Designing an antibody Fv against the protein F1RD40

The target, UniProt accession F1RD40, has this sequence: FNISVQSGYEAISQELCVVTCLKDLTSVVDIKTSSRPAMIGSLTDGSTETFWESGDEDKNKTKSITISCVKGINASYVSVHVDNSRDIGNKVTSMIFLCGKAVEDLCRIKQIDLDSRHMGWVTSELPGGDHHVIKIELKGPENTLRVRQVKVLGWKEGESIKIAGQISASVAQQKNCEA

The starting Fv is: VH: QVQLVQSGAEVKKPGASVKVSCKASGYTFTSYDIHWVRQATGQGLEWMGWMNPYSGDTYYAQKFQGRVTMTRNTSISTAYMELSSLRSEDTAVYYCAREGHDYSYFDYWGQGTTVTVSS VL: QSVLTQPPSVSAAPGQKVTISCSGSSSNIGIKYVHWYQQLPGTAPKLLIYDNNWRPSGIPDRFSGSKSGTSATLGITGLQTGDEADYYCGTFDYSLSEGVVFGGGTKLTVL

A model of the two together, with the target as the first chain:
């Protein structure tokens, strides 16, 4: 597939490039948590000093963050920041990434396990295709857990995509959920 | 399709007990909590508690502690609510409701079971 | 007696809009998701709005939900006679001895 460089978009035909330039789409997606929606702003405020903490509404059920993309938004990566070194009673030791067309139609993409001292970003590549919903299931040893940031990286339809080296959006788009 | 089908109406005397059943179909019974909610004639909804069909764990509203027991039989996908020491103010329609799998709301309800307590 | 306060009744003509309020506190509506249930006469309640403003499949978009501060609102536009029902807000709150809490209910009459 063809991708045009932004600076040359108007003058040059679209061409596929091996380097993919991704944009931060976090401000244009809808983010929902399983509990404590009043704290969702802490996930997108750009600060690792604030946090979302799961609430008692979850009981013993899986805690989760769900991201919904409107038409024309193509998420390629989702990243989650946790700090188990600070969040001693609220650790996240496992993340399961799912995607699909709707909340009721999700397929598991990947599971990432974290040690009890992990601090930093955890990133999952998303398969290409027509996905409108991304869900992150969170597990830890305590009744509650904390997440400090979420980011969604990708591209918007109708915008120029930078042509880049050995990585292409078509590779990411060809990876589909399996039932 | 998800369905919760409850046992039929009951007439009881004060001091007796009643056991209402709720048979689930169309989904994996052990994966979703079952709640019980009652409604007296012309009144609002009153939550009684929940039961986890996998573990058998329960949580009862304080008002019903000591009088309510929630159980299940996983081999027939059926939940039960038993209310003892009945009084006239226990006259109500009793509903079972399924809590959403990953969310905390009631997505499906049984048809209701009328329990009448009279002398 | 209800932790969540709703008006006992509202009414409006077909085609008009109504809102039904649900007032709570900073410890429930202020921090928790609010759900709405519709109970048609003689039937069990049915989920209408979940997680403040989401509609389950099959619920028309003339039903809407919102939340501000310690108050939630159910909005119904294009009123139809079939909307005559009782409407309940609810939250899950296990930090209190009561657990799941419902509003007292609002009877909607379409005149």
């Amino acid at each position: 597939f063809n991708i045009s460089v932004q600076s040359g978009y108007e003058a040059i035909s679209q061409e596929l490039c091996v380097v993919t330039c991704l944009k931060d789409l976090t401000s244009v997606v809808d983010i929902k948590t399983s509990s404590r929606p009043a704290m969702i702003g802490s996930l997108t405020d750009g600060s690792t000093e604030t946090f979302w903490e799961s609430g008692d509404e979850d009981k013993n059920k899986t805690k989760s963050i769900t991201i919904s993309c409107v038409k024309g938004i193509n998420a390629s990566y989702v990243s989650v920041h946790v700090d188990n070194s600070r969040d001693i009673g609220n650790k996240v030791t496992s993340m399961i990434f799912l995607c699909g067309k709707a909340v009721e139609d999700l397929c598991r993409i990947k599971q990432i396990d974290l040690d009890s001292r992990h601090m930093g970003w955890v990133t999952s590549e998303l398969p290409g295709g027509d996905h409108h919903v991304i869900k992150i299931e969170l597990k830890g040893p305590e009744n509650t857990l904390r997440v400090r940031q979420v980011k969604v990286l990708g591209w918007k339809e109708g915008e120029s995509i930078k042509i880049a080296g050995q990585i292409s959006a078509s590779v990411a788009q060809q990876k589909n959920c399996e039932a | 399709q998800v369905q919760l089908v409850q046992s039929g109406a009951e007439v009881k005397k004060p001091g007796a007990s009643v056991k209402v059943s709720c048979k689930a179909s169309g989904y994996t019974f052990t994966s979703y909590d079952i709640h019980w909610v009652r409604q007296a004639t012309g009144q609002g909804l009153e939550w009684m508690g929940w039961m986890n069909p996998y573990s058998g764990d329960t949580y009862y509203a304080q008002k019903f502690q000591g009088r309510v027991t929630m159980t299940r039989n996983t081999s027939i996908s059926t939940a039960y609510m038993e209310l003892s020491s009945l009084r006239s103010e226990d006259t109500a329609v009793y509903y079972c409701a399924r809590e959403g799998h990953d969310y905390s709301y009631f997505d499906y309800w049984g048809q209701g079971t009328t329990v009448t307590v009279s002398s | 007696q209800s932790v969540l306060t709703q008006p006992p009744s509202v009414s409006a003509a077909p085609g008009q809009k109504v809102t039904i309020s649900c007032s709570g506190s900073s410890s429930n509506i202020g921090i928790k998701y609010v759900h709405w249930y519709q109970q048609l006469p003689g039937t069990a309640p049915k989920l209408l709005i979940y997680d403040n403003n989401w509609r389950p499949s099959g619920i028309p978009d003339r039903f809407s939900g919102s939340k501000s501060g310690t108050s939630a609102t159910l909005g119904i536009t294009g009123l139809q006679t079939g909307d005559e029902a009782d409407y309940y807000c609810g939250t899950f709150d296990y930090s209190l001895s009561e657990g799941v809490v419902f509003g007292g209910g609002t009877k909607l009459t379409v005149l």

The site spans strands, loops and helices, with basic K32, R36, K59, K61 and K135 alongside acidic D30, D56 and E57. Binder residues are marked VH or VL, unmarked residues are the target's, and numbering is sequential along each chain. All structures and outcomes here are computed rather than measured. Each variant is built on and compared with the best design so far, the template.

Is VL I31A, in CDR-L1, predicted to strengthen or weaken binding? Probably to weaken it. The isoleucine rests against A38, and alanine may be too small to do so, but this variant cannot be placed reliably on the target.

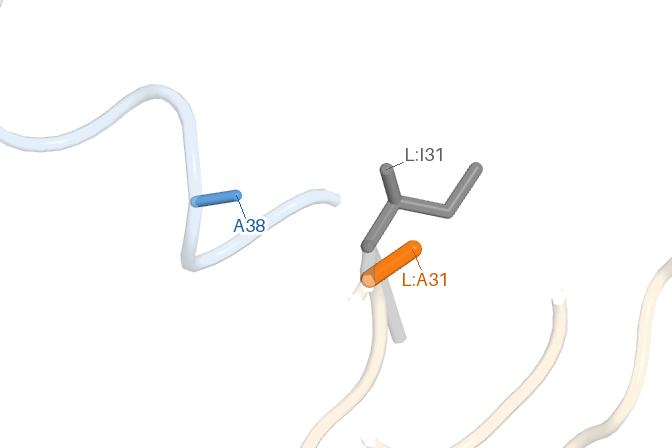
VL I31A is shown beside A38, with the old side chain gray, the new one orange and the target blue. The close-ups each come from a single predicted structure, whose polar contacts are dashed; the description keeps to bonds found in a majority of the models.

Does VL I31E do anything to predicted binding? Not really. Glutamate trades the A38 contact for a salt bridge with R36, while VH S104 loses its hold on E57. The gains and losses may cancel, and the template stays.

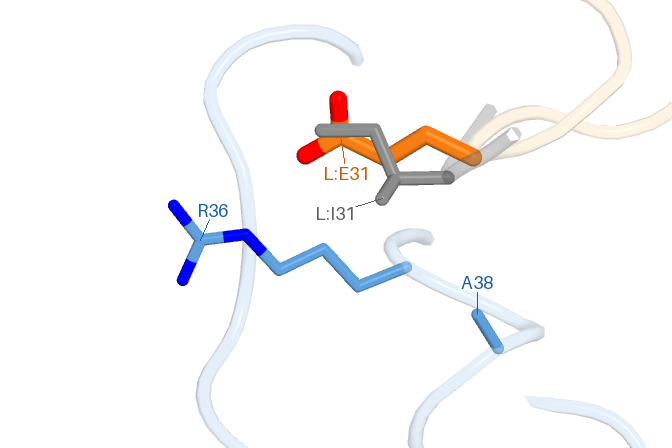
VL I31E is shown with target R36 and A38.

Is the computed effect of VH H35Y, in CDR-H1, on affinity positive, negative or null? Negative. The histidine only grazes K59, and tyrosine gives no dependable model of the complex. The larger ring may not fit, though no contact shows this.

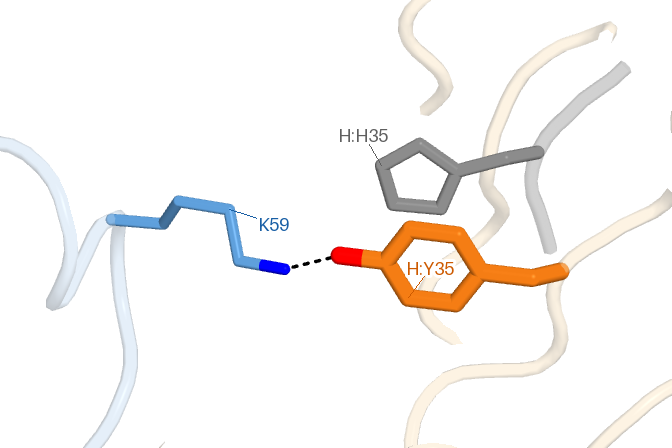
VH H35Y is shown with target K59.

Should we expect VL I31D to strengthen or weaken binding? The prediction is a large gain, and this becomes the template. Aspartate gives up A38 to lie against R36 and form a salt bridge with it. Glutamate also made that bridge without benefit, so the shorter side chain's fit seems to matter along with its charge.

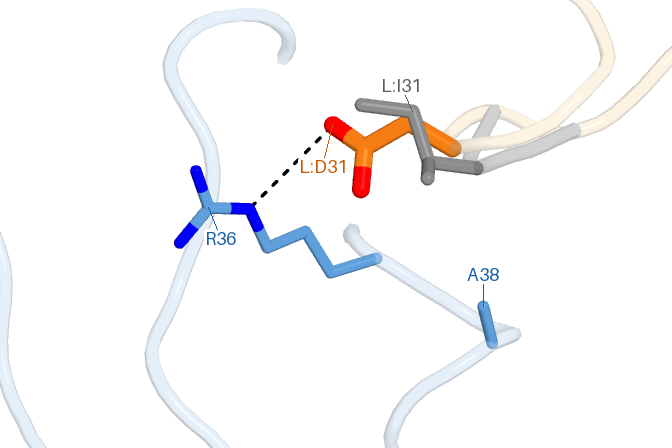
VL I31D is shown with target R36 and A38.

Does VH D33E + VH S104K change modelled binding at all? Yes, it weakens it. In CDR-H1, the lengthened acid switches its salt bridge from K59 to K61. In CDR-H3, lysine reaches E57 where serine had no stable contact, but brings positive charge near K61. VH W50 and VH E99 also lose contacts with K59. Either mutation could be responsible.

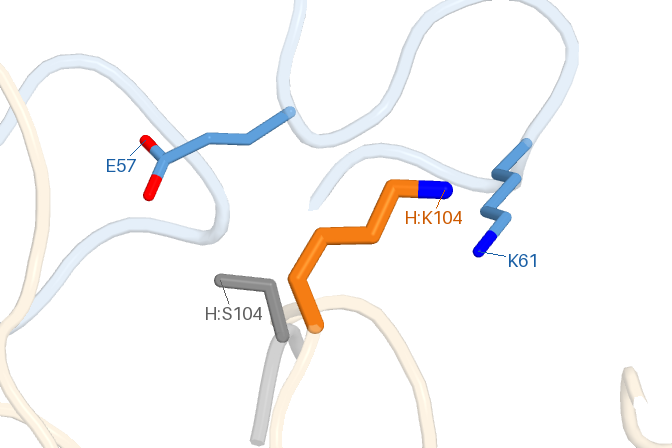
VH S104K is shown with target E57 and K61.

Is the predicted effect of VH H35W + VH S104A positive, negative or null? Negative. Tryptophan presses on K59, which histidine only brushed, and alanine just reaches E57. These added contacts do not explain the loss, although both larger rings tried at VH 35 appear in poorer variants.

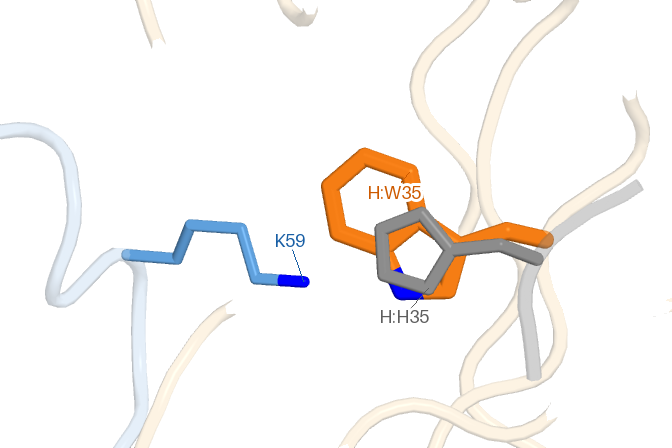
VH H35W is shown with target K59.

Is VH Y103W, in CDR-H3, predicted to tighten or loosen binding? To loosen it greatly. In this template the tyrosine merely skims K61, and with tryptophan the binder's placement becomes uncertain. So slight a contact cannot explain the drop; perhaps the loop has no room for a double ring.

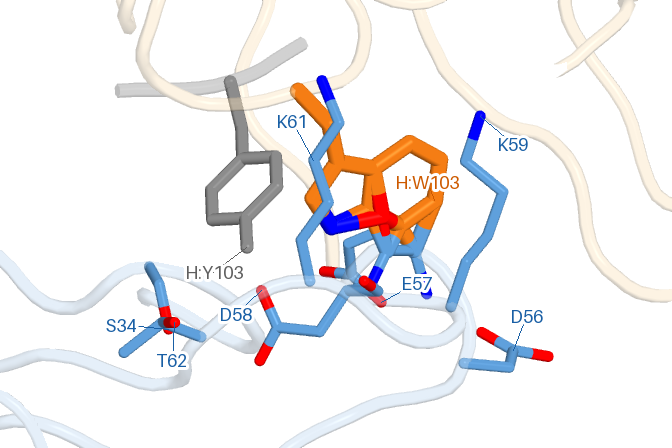
VH Y103W is shown among target residues including S34, E57 and K61.

Does VH S104P + VL F92W alter computed binding? Yes, it strengthens it, and both mutations join the template. Proline settles against E57, where serine had no lasting partner. In CDR-L3, tryptophan keeps phenylalanine's contact with E57, extends over D56 and K59, and hydrogen bonds to D56, which a phenyl ring cannot do. The binder shifts, and VH Y103 now also bonds to E57. Neither mutation can take the credit alone.

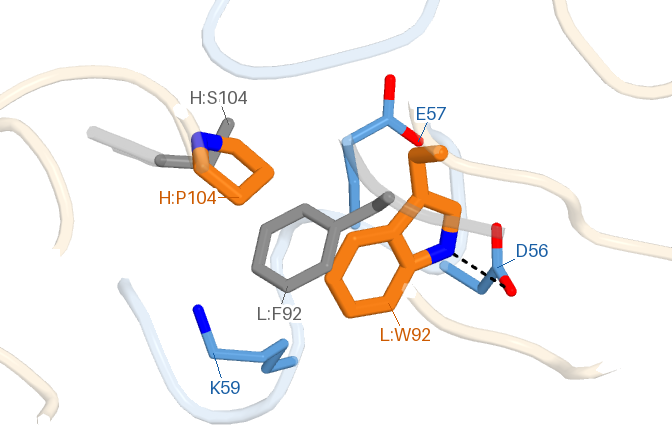
VL F92W and VH S104P are shown with target D56, E57 and K59.

Is the effect of VH D33W on predicted affinity positive, negative or null? Strongly negative. Tryptophan lies against N60 and K61, but the aspartate's salt bridge to K59 is gone, as is the one from VH E99. Bulk seems a poor substitute for charge beside this lysine.

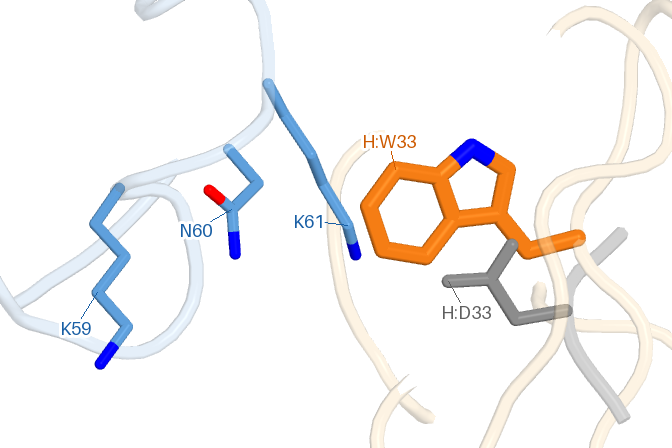
VH D33W is shown with target K59, N60 and K61.

Is VL W92R + VL Y94P expected to strengthen or weaken binding? To weaken it sharply. Arginine still meets E57 and K59, but loses tryptophan's hydrogen bond to D56 and sets a positive charge beside K59. Proline gives up tyrosine's faint contact with D56, and the binder shifts. Repulsion, a stiffened CDR-L3 or both may be at work.

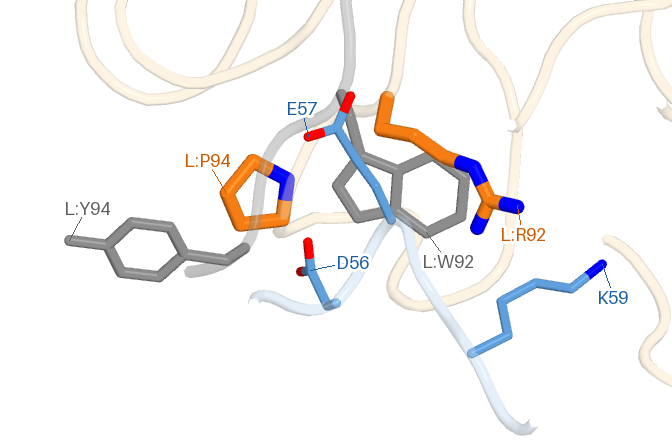
VL W92R and VL Y94P are shown with target D56, E57 and K59.

Does VH H101F + VL W54K make any difference to predicted binding? Yes, it strengthens it greatly, and the pair is carried forward. Neither old residue holds a consistent contact in the template. In CDR-H3, phenylalanine nestles among K32, T66, V103, L106 and K135, with a backbone hydrogen bond to K32. Those aliphatic groups and lysine stems plausibly suit a nonpolar ring. In CDR-L2, the new lysine forms a salt bridge with D30. We cannot separate the two contributions.

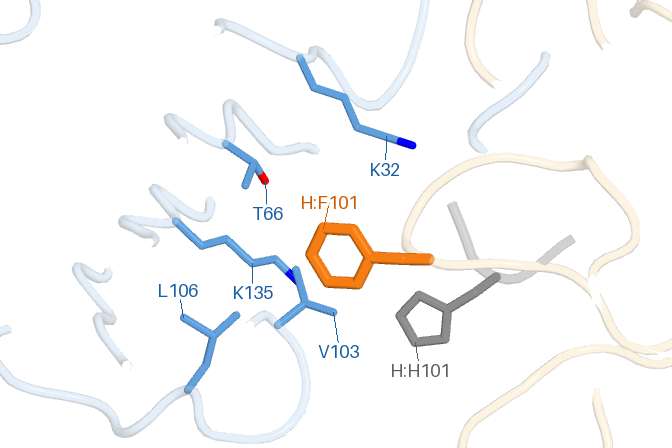
VH H101F is shown with target K32, T66, V103, L106 and K135.

Is the modelled effect of VH E99Y + VL E98Y on affinity positive, negative or null? Very negative, with no trustworthy placement of the binder. The CDR-L3 mutation removes an acid lying near acidic D56, while the CDR-H3 mutation removes a salt bridge to K59. Losing that bridge is a plausible cause, but neither mutation is tested alone.

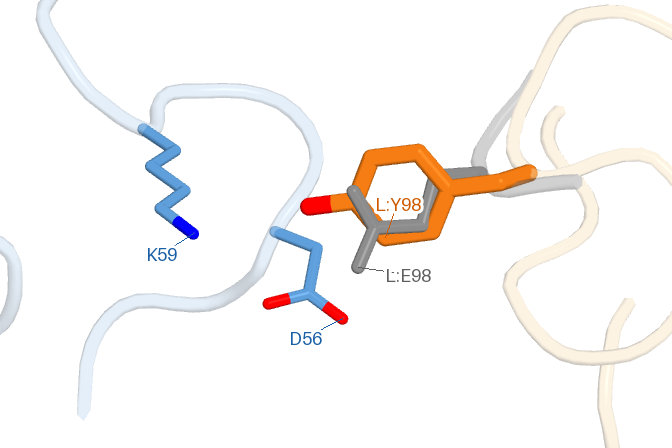
VL E98Y is shown with target D56 and K59.

Is VH W50E, in CDR-H2, predicted to strengthen or weaken binding? Neither; it stays about the same, and the template keeps tryptophan. Glutamate preserves the packing against K59 and adds salt bridges to K59 and K61. However, VH D33 and VH E99 lose theirs to K59, so the acids may simply be exchanging roles.

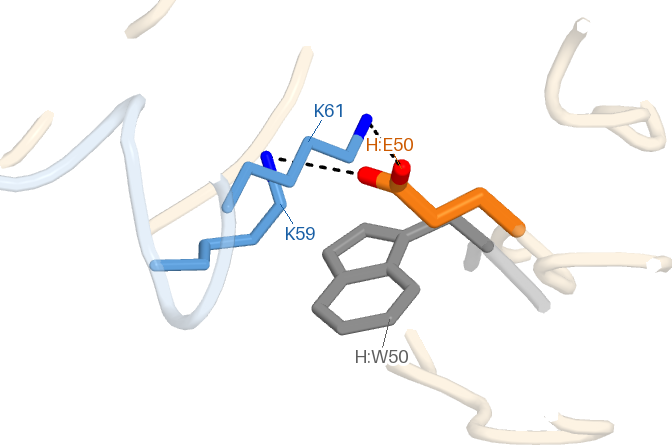
VH W50E is shown with target K59 and K61.

Does VH D102Q, in CDR-H3, affect computed binding? Yes, it weakens it. Glutamine keeps the hydrogen bond to S64, adds one to T66 and touches S34, but cannot form aspartate's salt bridge with K135. Neighbouring VH F101 also loses its packing against K32, L106 and K135, suggesting that the aspartate helps seat that ring.

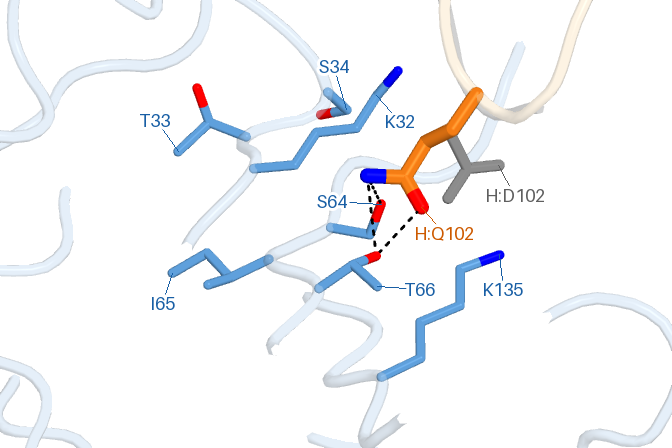
VH D102Q is shown with target residues including S34, S64, T66 and K135.

The best design overall carries VH H101F + VH S104P + VL I31D + VL W54K + VL F92W and is predicted to bind far better than the start: VH: QVQLVQSGAEVKKPGASVKVSCKASGYTFTSYDIHWVRQATGQGLEWMGWMNPYSGDTYYAQKFQGRVTMTRNTSISTAYMELSSLRSEDTAVYYCAREGFDYPYFDYWGQGTTVTVSS VL: QSVLTQPPSVSAAPGQKVTISCSGSSSNIGDKYVHWYQQLPGTAPKLLIYDNNKRPSGIPDRFSGSKSGTSATLGITGLQTGDEADYYCGTWDYSLSEGVVFGGGTKLTVL

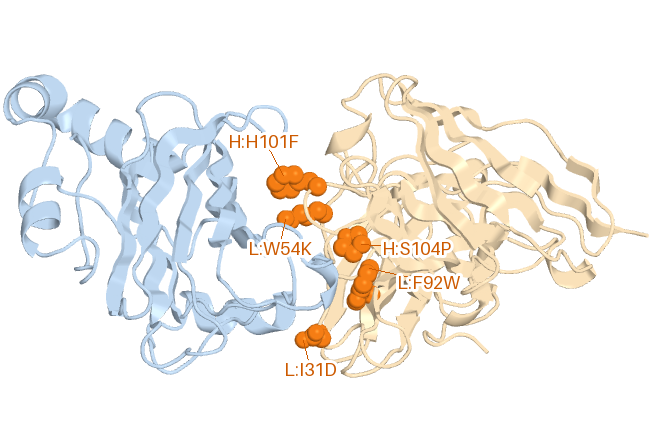
The whole final complex is shown with the target pale blue, the binder pale orange and the side chains that differ from the start as orange spheres.

So what does this target want from a binder? The predictions favor acids facing its basic residues: VH D33 and VH E99 at K59, VH D102 at K135, and aspartate rather than glutamate at VL 31, against R36. They favor VH F101 on the patch around V103 and L106 together with VL K54 opposite D30, and VL W92 together with VH P104 around D56 and E57, each supported as a pair. Tyrosine is preferred to tryptophan at VH 103, while VH 50 accepts either tryptophan or glutamate.

The predictions argue against giving up the acids at VH 33 and VH 102 or enlarging the ring at VH 35. Less certainly, since the evidence comes from paired mutations, they also argue against replacing VH E99 or putting positive charge at VL 92 or VH 104, beside the target's K59 and K61.